# Mutating an antibody Fv against a bacterial ester cyclase

The target is a bacterial ester cyclase: MERFTSEFLPTGDPALARKFISPDVVMHFGGGTQQGRDMYLGIVAANMKAFPDLKWTVEDMRAEGDTVAIRYTMTGTHEGPFAGVEATGRAIRAESMAFYRLAHGKIVEERAQLDMLSILQQMGAIPAP

The starting Fv, numbered sequentially along its heavy (H:) and light (L:) chains: VH: EVQLVQSGPEVKKPGASIKVSCRASGYTFTAGLLTWVRQAPGQGLEWMGWIYIQFNIKNSAQKFQGRVTMTTDTSTSTAYMEVRSLRSDDTAVYYCARLARVKASSNFPDYWGQGTLVTVSS VL: DIVMTQSPLSLPVTLGQPASISCRSSRGLVDDYGTTYLNWFQQRPGQSPRRLIHNASNRLSGVPDRFSGSGSRTDFTLKISRVEAEDVGVYYCMQTLTDPLTFGQGTKVEIK

Computed backbone of the complex, before any changes:
């Protein structure tokens, strides 16, 4: 997992995706389920287009059996459409958590949560509390 | 052309509930916020709440918490606002409005529904 | 809660003359990025509110150029340079910086 976070996440490189991600990967993002490495790459590319300087900083990592849990700090500058919000130019900092299940050295399942309330607030898309 | 079309006027008795609908067209319904505002006869505007539709994130004014429910049906591009335990002072015109951003600037209600008169009388 | 205070509450105006409406907020409406969360609306008799100005001074598409907004932090002004008969109605300021969203009391503009 450390090489996935250090090599693939910063670049979204399709060649690295073949190395770390199963072609049949299952993704559980925000209450929805999607499948396939091409779908995974599309999501990563859209996020990197929205935040060209996107960075995922590993804050905590735990592993047991075939499962790895990671807590990230997400940072970036909002320079493209994201979550229904046009670019704002604002700096964003949010927490994310993900569980990865591995098989044969590849990610076969990811379940993730991103702090969307905080991101929307920082983008000015919803009023402050 | 952006349009918000609301359900027709209703008369209710105290203690009943009302569910006002707001059908959106001419834009992506799930993008951004929809807000509810009411106006008692001869009075000013009062904010009731907003919903960020894509993520079902909501907030409402404290005086309505516990008796107002905001929901959406994305398949019909329709928002709903329900007020329970109606009282005579809930008599008002209820508006939905799109809370939009222009060029990623500020949030503001740019398009308003025609309003729904709800009369609560004994 | 941010209190929005308009003055005057009633504004009789002669056709062709200017009108000026003041709105004061109990707190600054500018965020760290310079966005001002102050909006103006017109409500003609018997109609729903209609957008005029956002970000204190930015006129929306389709709004006549006789309408202008100005102001800073807590003190804002809506001006109509030459009032026309169609400008009769109630004008509201609104802040969208923080929940609860709040409106001014309204200013009724009428032709005398």
């Amino acid at each position: 997992m450390e090489r996935f976070t250090s090599e693939f996440l910063p670049t979204g490189d399709p060649a690295l995706a073949r190395k770390f991600i199963s072609p049949d990967v299952v993704m559980h993002f925000g209450g929805g389920t999607q499948q396939g490495r091409d779908m995974y790459l599309g999501i990563v590319a859209a996020n990197m287009k929205a935040f060209p300087d996107l960075k995922w900083t590993v804050e905590d990592m735990r592993a047991e059996g075939d499962t790895v849990a990671i807590r990230y700090t997400m940072t970036g500058t909002h320079e493209g459409p994201f979550a229904g919000v046009e670019a704002t130019g604002r700096a964003i900092r949010a927490e994310s958590m993900a569980f990865y299940r591995l098989a044969h050295g590849k990610i076969v399942e990811e379940r993730a949560q991103l702090d969307m309330l905080s991101i929307l607030q920082q983008m000015g898309a919803i009023p402050a509390p | 052309e952006v349009q918000l079309v609301q359900s027709g006027p209703e008369v209710k008795k105290p203690g009943a509930s009302i569910k006002v609908s707001c059908r959106a067209s001419g834009y992506t319904f799930t993008a951004g916020l929809l807000t509810w505002v009411r106006q008692a006869p001869g009075q000013g505007l009062e904010w009731m709440g907003w919903i960020y539709i894509q993520f079902n994130i909501k907030n409402s004014a404290q005086k309505f918490q516990g008796r107002v429910t905001m929901t959406t049906d994305t398949s019909t591009s329709t928002a709903y606002m329900e007020v329970r335990s109606l009282r005579s002072d809930d008599t008002a015109v209820y508006y939905c409005a799109r809370l939009a951003r222009v060029k990623a600037s500020s949030n503001f209600p740019d398009y308003w529904g025609q309003g729904t008169l709800v009369t609560v009388s004994s | 809660d941010i209190v929005m205070t308009q003055s005057p509450l009633s504004l009789p105006v002669t056709l062709g003359q200017p009108a000026s409406i003041s709105c004061r907020s109990s707190r600054g409406l500018v965020d760290d990025y310079g966005t001002t969360y102050l909006n103006w609306f017109q409500q003609r008799p018997g109609q729903s509110p209609r957008r005029l100005i956002h970000n204190a001074s930015n006129r929306l598409s389709g709004v006549p150029d006789r309408f202008s907004g100005s102001g800073s932090r807590t003190d804002f002004t809506l001006k109509i340079s030459r009032v026309e008969a169609e400008d009769v109605g109630v004008y509201y300021c609104m802040q969208t910086l923080t929940d609860p969203l709040t409106f001014g009391q309204g200013t009724k503009v009428e032709i005398k």

All structures here are computed rather than measured, as is every verdict on whether binding rises, falls or holds.

## 1. What does L:L97->V + L:D99->Q do?

Prediction: The pair is harmless, and the parent (the best design so far) stays. Both CDR-L3 positions hydrogen-bond to target A128 backbone to backbone, which the new residues do equally well. The glutamine adds packing and a hydrogen bond with target P127, but other contacts fade, including the bond from L:Y37 to target R90.

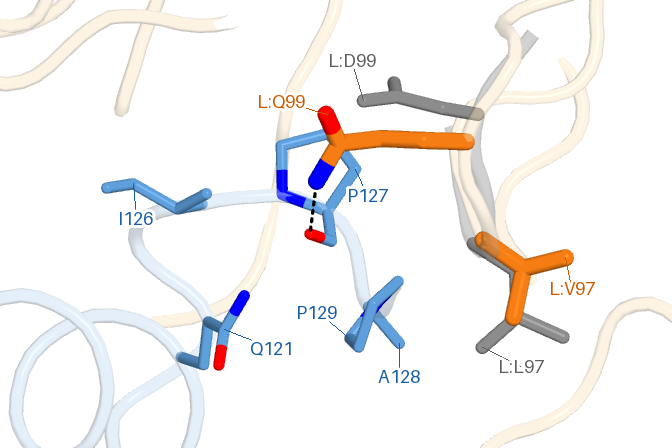
L:L97->V and L:D99->Q near target P127 and A128, with old side chains gray, new ones orange and target residues blue. Throughout, dashed lines are the polar contacts of just the one model drawn; only those that persist from model to model count as bonds in the text.

## 2. How does H:R101->T + L:L97->V fare?

Prediction: Computed binding goes down, and the pair is dropped. In CDR-H3, H:R101 bonds to the backbone of target M123 and G124 and lies against A125, despite the like charge of target R90 nearby. The mutant cannot be placed reliably. Since L:V97 was tolerated in round 1, the short threonine is the likelier cause, though it is not tested alone.

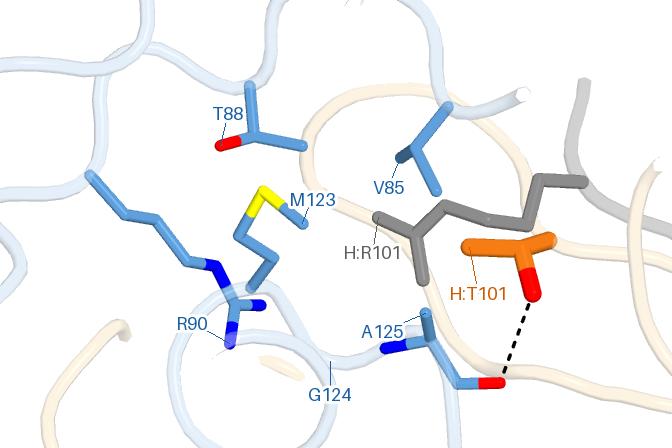
H:R101->T beside target R90, M123, G124 and A125.

## 3. What happens with L:D31->K?

Prediction: This mutation strongly destabilizes the complex and is rejected. L:D31, in CDR-L1, forms a salt bridge with target R90. With lysine, no dependable binding geometry emerges, plausibly because attraction has turned into repulsion.

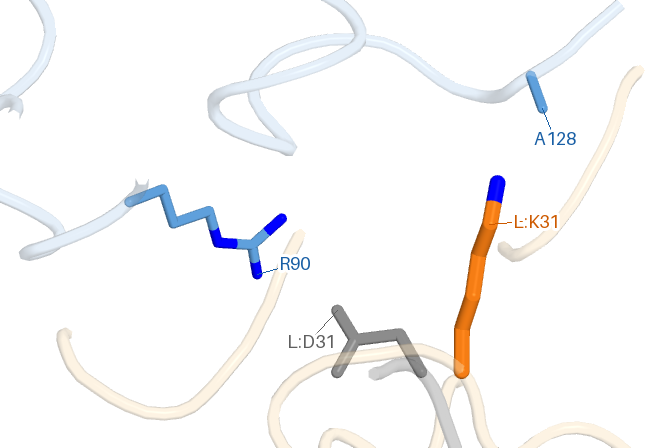
L:D31->K with target R90 and A128.

## 4. What does H:F55->Y change?

Prediction: Computed binding holds steady, so the parent remains. Either ring at this CDR-H2 position rests against target A83 and M116, and the added hydroxyl finds no evident partner.

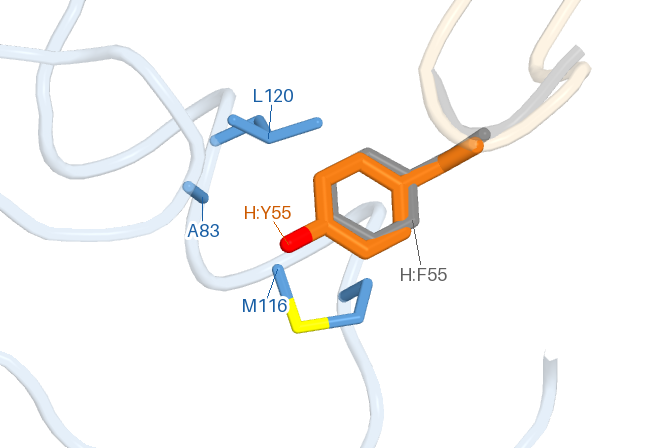
H:F55->Y beside target A83, M116 and L120.

## 5. How does H:K103->E + L:Y37->W fare?

Prediction: The pair is helpful and becomes the parent. In CDR-L1, L:W37 trades the tyrosine's hydrogen bond to target R90 for packing on G124, where the absence of a side chain may let a broad ring approach. H:R101 gains contact with target I126 and P127, while H:N107 loses its bonds to the target backbone.

Neither lysine nor glutamate at H:103, in CDR-H3, touches the target consistently. The charge reversal could still matter, so neither mutation can take sole credit.

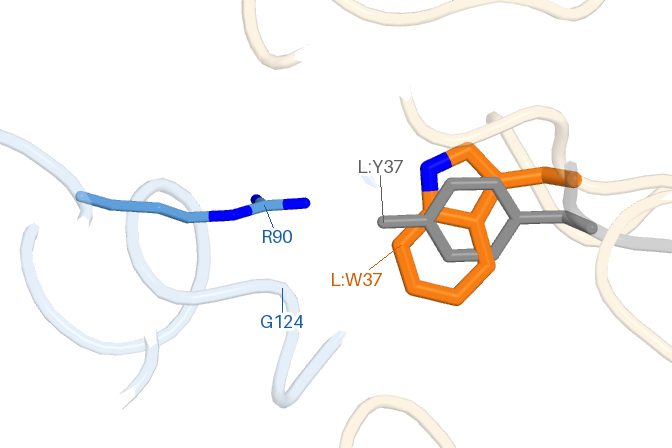
L:Y37->W near target R90 and G124.

## 6. What happens with H:I57->F?

Prediction: Computed binding goes up, and H:F57 is carried forward. The CDR-H2 isoleucine touches only target L117, whereas phenylalanine spans M116, L117 and L120. Covering more of this hydrophobic helix face probably explains the gain.

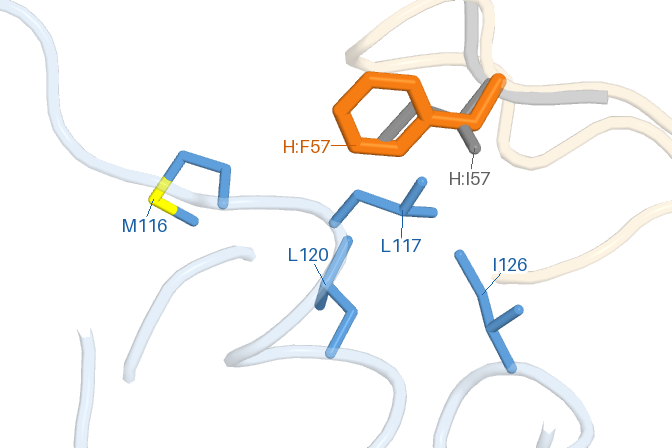
H:I57->F with target M116, L117, L120 and I126.

## 7. What does L:T35->D do?

Prediction: The change is neutral and is not kept. In the parent, this CDR-L1 threonine hydrogen-bonds to target R90, and aspartate makes that a salt bridge. With L:D31 already pairing with the arginine, more negative charge may add little.

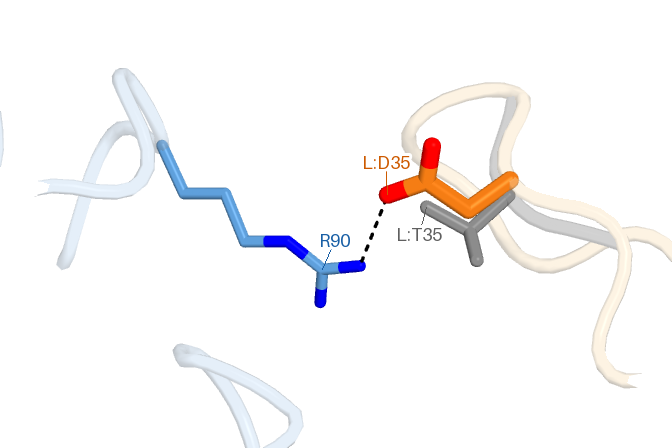
L:T35->D beside target R90.

## 8. How does H:Y52->H + L:T35->D fare?

Prediction: Together they are harmful, and the parent stands. L:D35 again pairs with target R90. Histidine in CDR-H2 keeps the tyrosine's packing on target L120 and I126 but loses its hydrogen bond to the A83 backbone, and the binding pose shifts. Because L:T35->D alone was neutral, the evidence points to histidine, which is probably too short to make that bond.

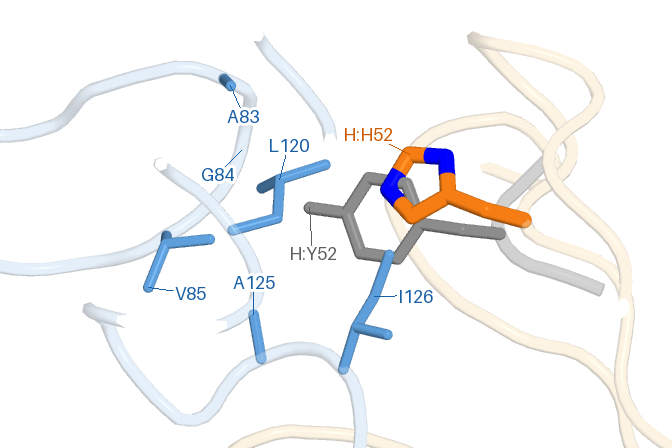
H:Y52->H among target A83, L120 and I126.

## 9. What does H:P109->Q change?

Prediction: The mutation stabilizes the complex and joins the parent. Neither residue at this CDR-H3 position makes lasting contact with the target. Nearby, however, H:V102 now lies against target A125, and both H:N107 and the H:A104 backbone hydrogen-bond to target E86. Removing proline's backbone constraint may let the loop settle into a better fit.

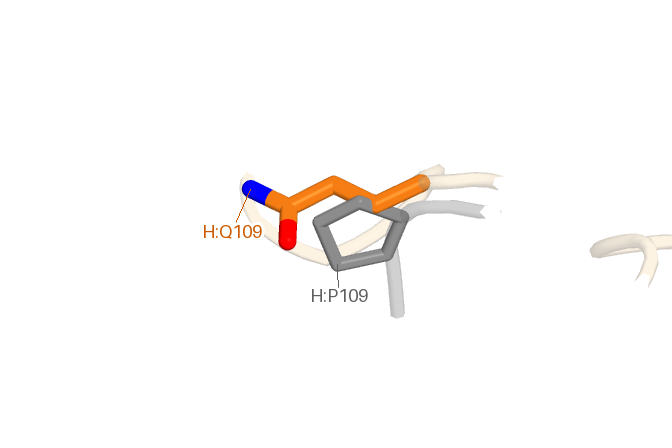
H:P109->Q, with no target residue near enough to be drawn.

## 10. What happens with L:L101->V?

Prediction: Computed binding falls, so leucine stays. In CDR-L3 it sits against target P127, which the shorter valine only grazes. The CDR-H3 bonds to target E86 also disappear. Reaching the proline ring seems to require leucine's extra length.

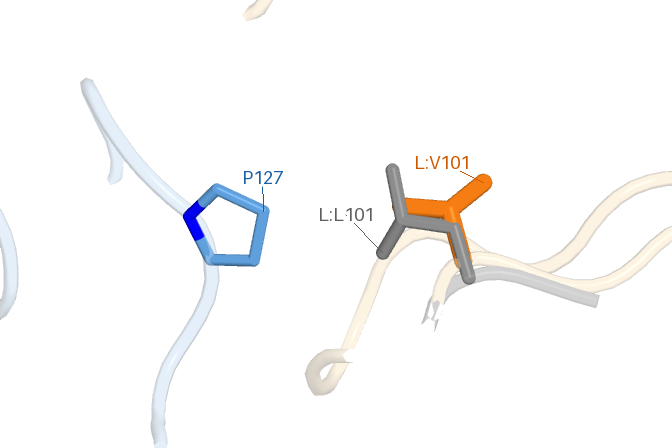
L:L101->V beside target P127.

## 11. How does H:R101->M + H:N107->L fare?

Prediction: This CDR-H3 pair is harmless, leaving the parent in place. Methionine retains the arginine's packing on target A125 and P127 without its bond to the G124 backbone. Leucine gives up the asparagine's bond to target E86. Read with round 2, this suggests that length matters more than charge at H:101, although both tests involve a second mutation.

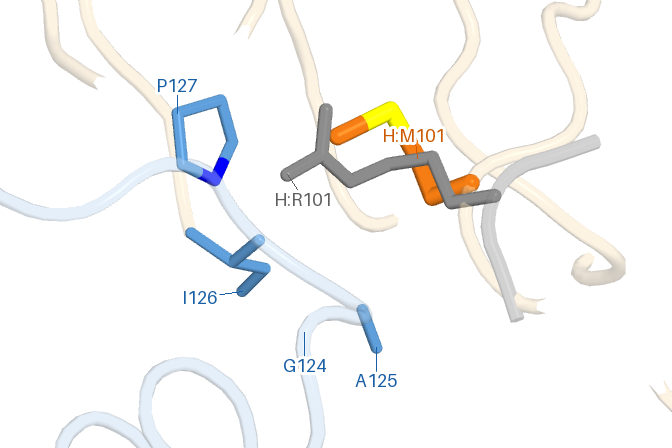
H:R101->M near target G124, A125 and P127.

## 12. What does L:D31->G + L:L101->V do?

Prediction: Computed binding drops sharply, and both are discarded. Glycine removes the salt bridge to target R90, and valine loses hold of P127. The CDR-H3 bonds to target E86 and the L:W37 contact with G124 go too. Valine alone did less damage, which suggests that losing the aspartate is costly even without introducing a positive charge.

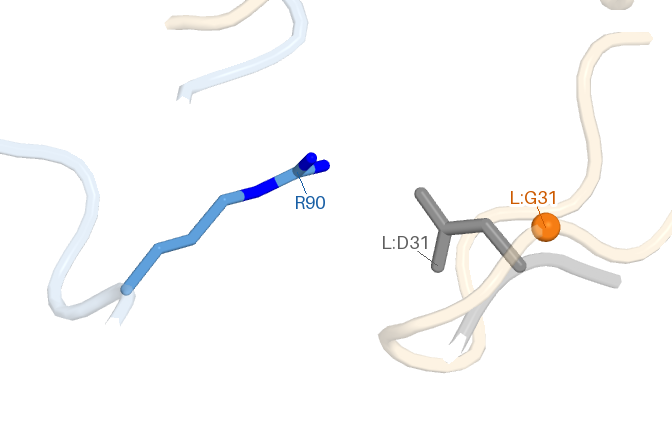
L:D31->G beside target R90.

## 13. What does H:F57->V change?

Prediction: The mutation is harmful and is set aside. In the current parent, H:F57 covers target M116, L117, L120 and I126. Valine misses M116 and merely brushes the rest, probably leaving this hydrophobic patch underfilled.

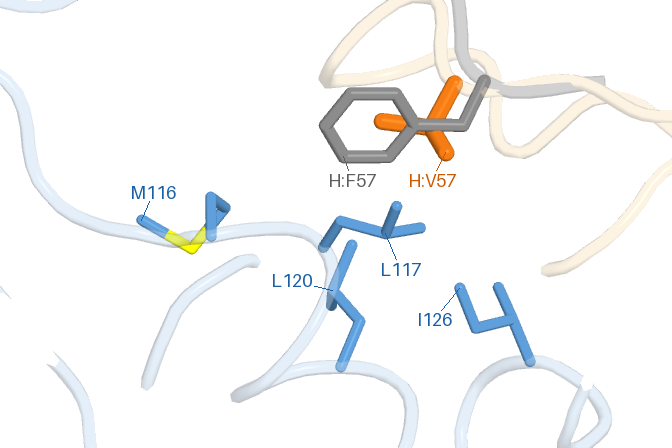
H:F57->V with target M116, L117, L120 and I126.

## 14. What happens with H:F57->W?

Prediction: Computed binding goes down, and phenylalanine is retained. Tryptophan touches the same target residues, so the local contacts do not explain the decline. The H:A104 bond to target E86 is lost, but that also happens in neutral rounds.

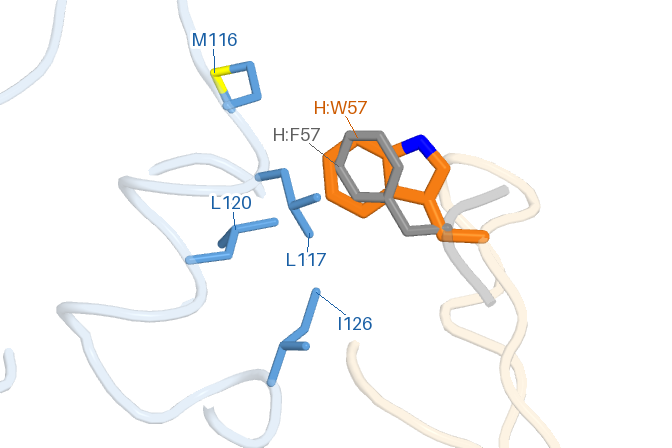
H:F57->W with target M116, L117, L120 and I126.

## 15. How does L:Y33->E fare?

Prediction: The complex is destabilized, and the parent stays. This CDR-L1 tyrosine lies along target R90 and hydrogen-bonds to the A91 backbone. Glutamate still touches R90 but forms no salt bridge, and the bond to A91 is lost, along with the CDR-H3 bonds to target E86. The ring and hydroxyl appear more useful here than a negative charge.

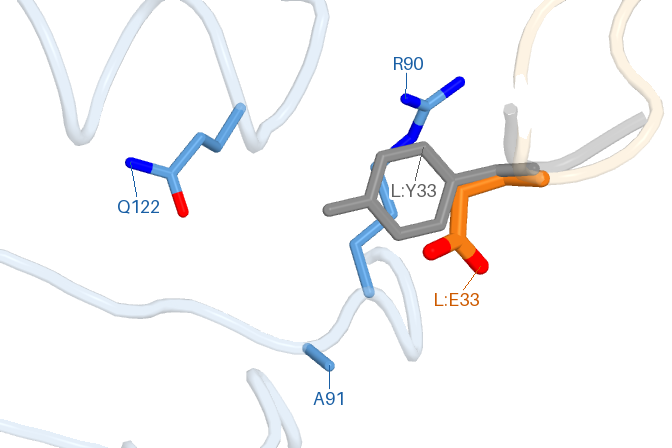
L:Y33->E near target R90, A91 and Q122.

## 16. What does L:L97->F do?

Prediction: Computed binding is essentially unchanged, and the mutation is not adopted. Phenylalanine preserves the backbone bond to target A128 and adds packing there, while H:F57 loses contact with target I126. As in round 1, this position seems to work mainly through its backbone.

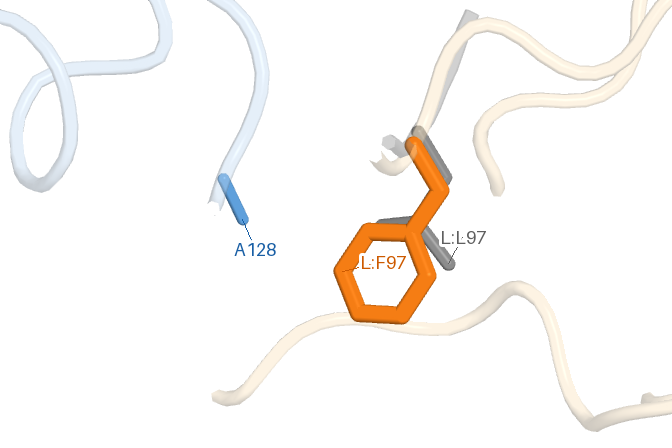
L:L97->F beside target A128.

## The best design

The parent from round 9 is the best overall, with a confidently modelled interface and far better predicted binding than the start. It carries H:I57->F + H:K103->E + H:P109->Q + L:Y37->W.

Its sequences are: VH: EVQLVQSGPEVKKPGASIKVSCRASGYTFTAGLLTWVRQAPGQGLEWMGWIYIQFNFKNSAQKFQGRVTMTTDTSTSTAYMEVRSLRSDDTAVYYCARLARVEASSNFQDYWGQGTLVTVSS VL: DIVMTQSPLSLPVTLGQPASISCRSSRGLVDDYGTTWLNWFQQRPGQSPRRLIHNASNRLSGVPDRFSGSGSRTDFTLKISRVEAEDVGVYYCMQTLTDPLTFGQGTKVEIK

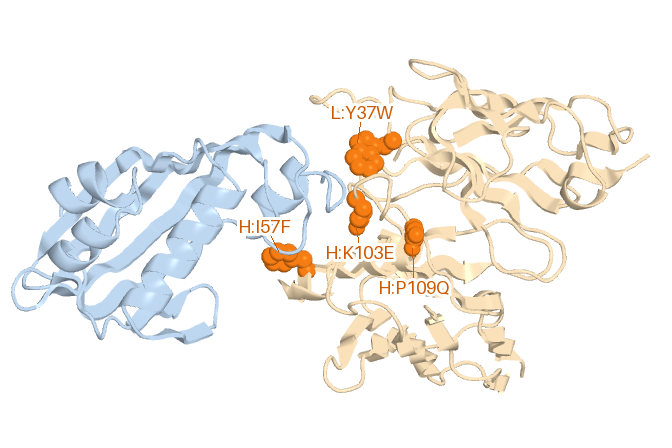
The final complex, with the target pale blue, the binder pale orange and the side chains that differ from the start as orange spheres.

## What does this target want from a binder?

On the hydrophobic patch of target M116, L117, L120 and I126, the predictions favor aromatic CDR-H2 residues. Phenylalanine at H:57 does better than isoleucine, valine or tryptophan. H:55 accepts phenylalanine or tyrosine, and H:52 prefers a tyrosine that reaches the target's A83 backbone.

Around target R90, they favor an acid at L:31 and tyrosine at L:33. Extra negative charge is neutral at L:35 and harmful at L:33.

Along target G124 to A128, they favor leucine at L:101 and, less certainly, a long side chain at H:101. Tryptophan at L:37 is supported only together with glutamate at H:103. L:97 and L:99 bond through their backbones and tolerate the changes tried. Away from the contact surface, glutamine is preferred to proline at H:109.

The main things to avoid, by these predictions, are removing or reversing the charge at L:31 and shortening the side chains at H:52, H:57 or L:101.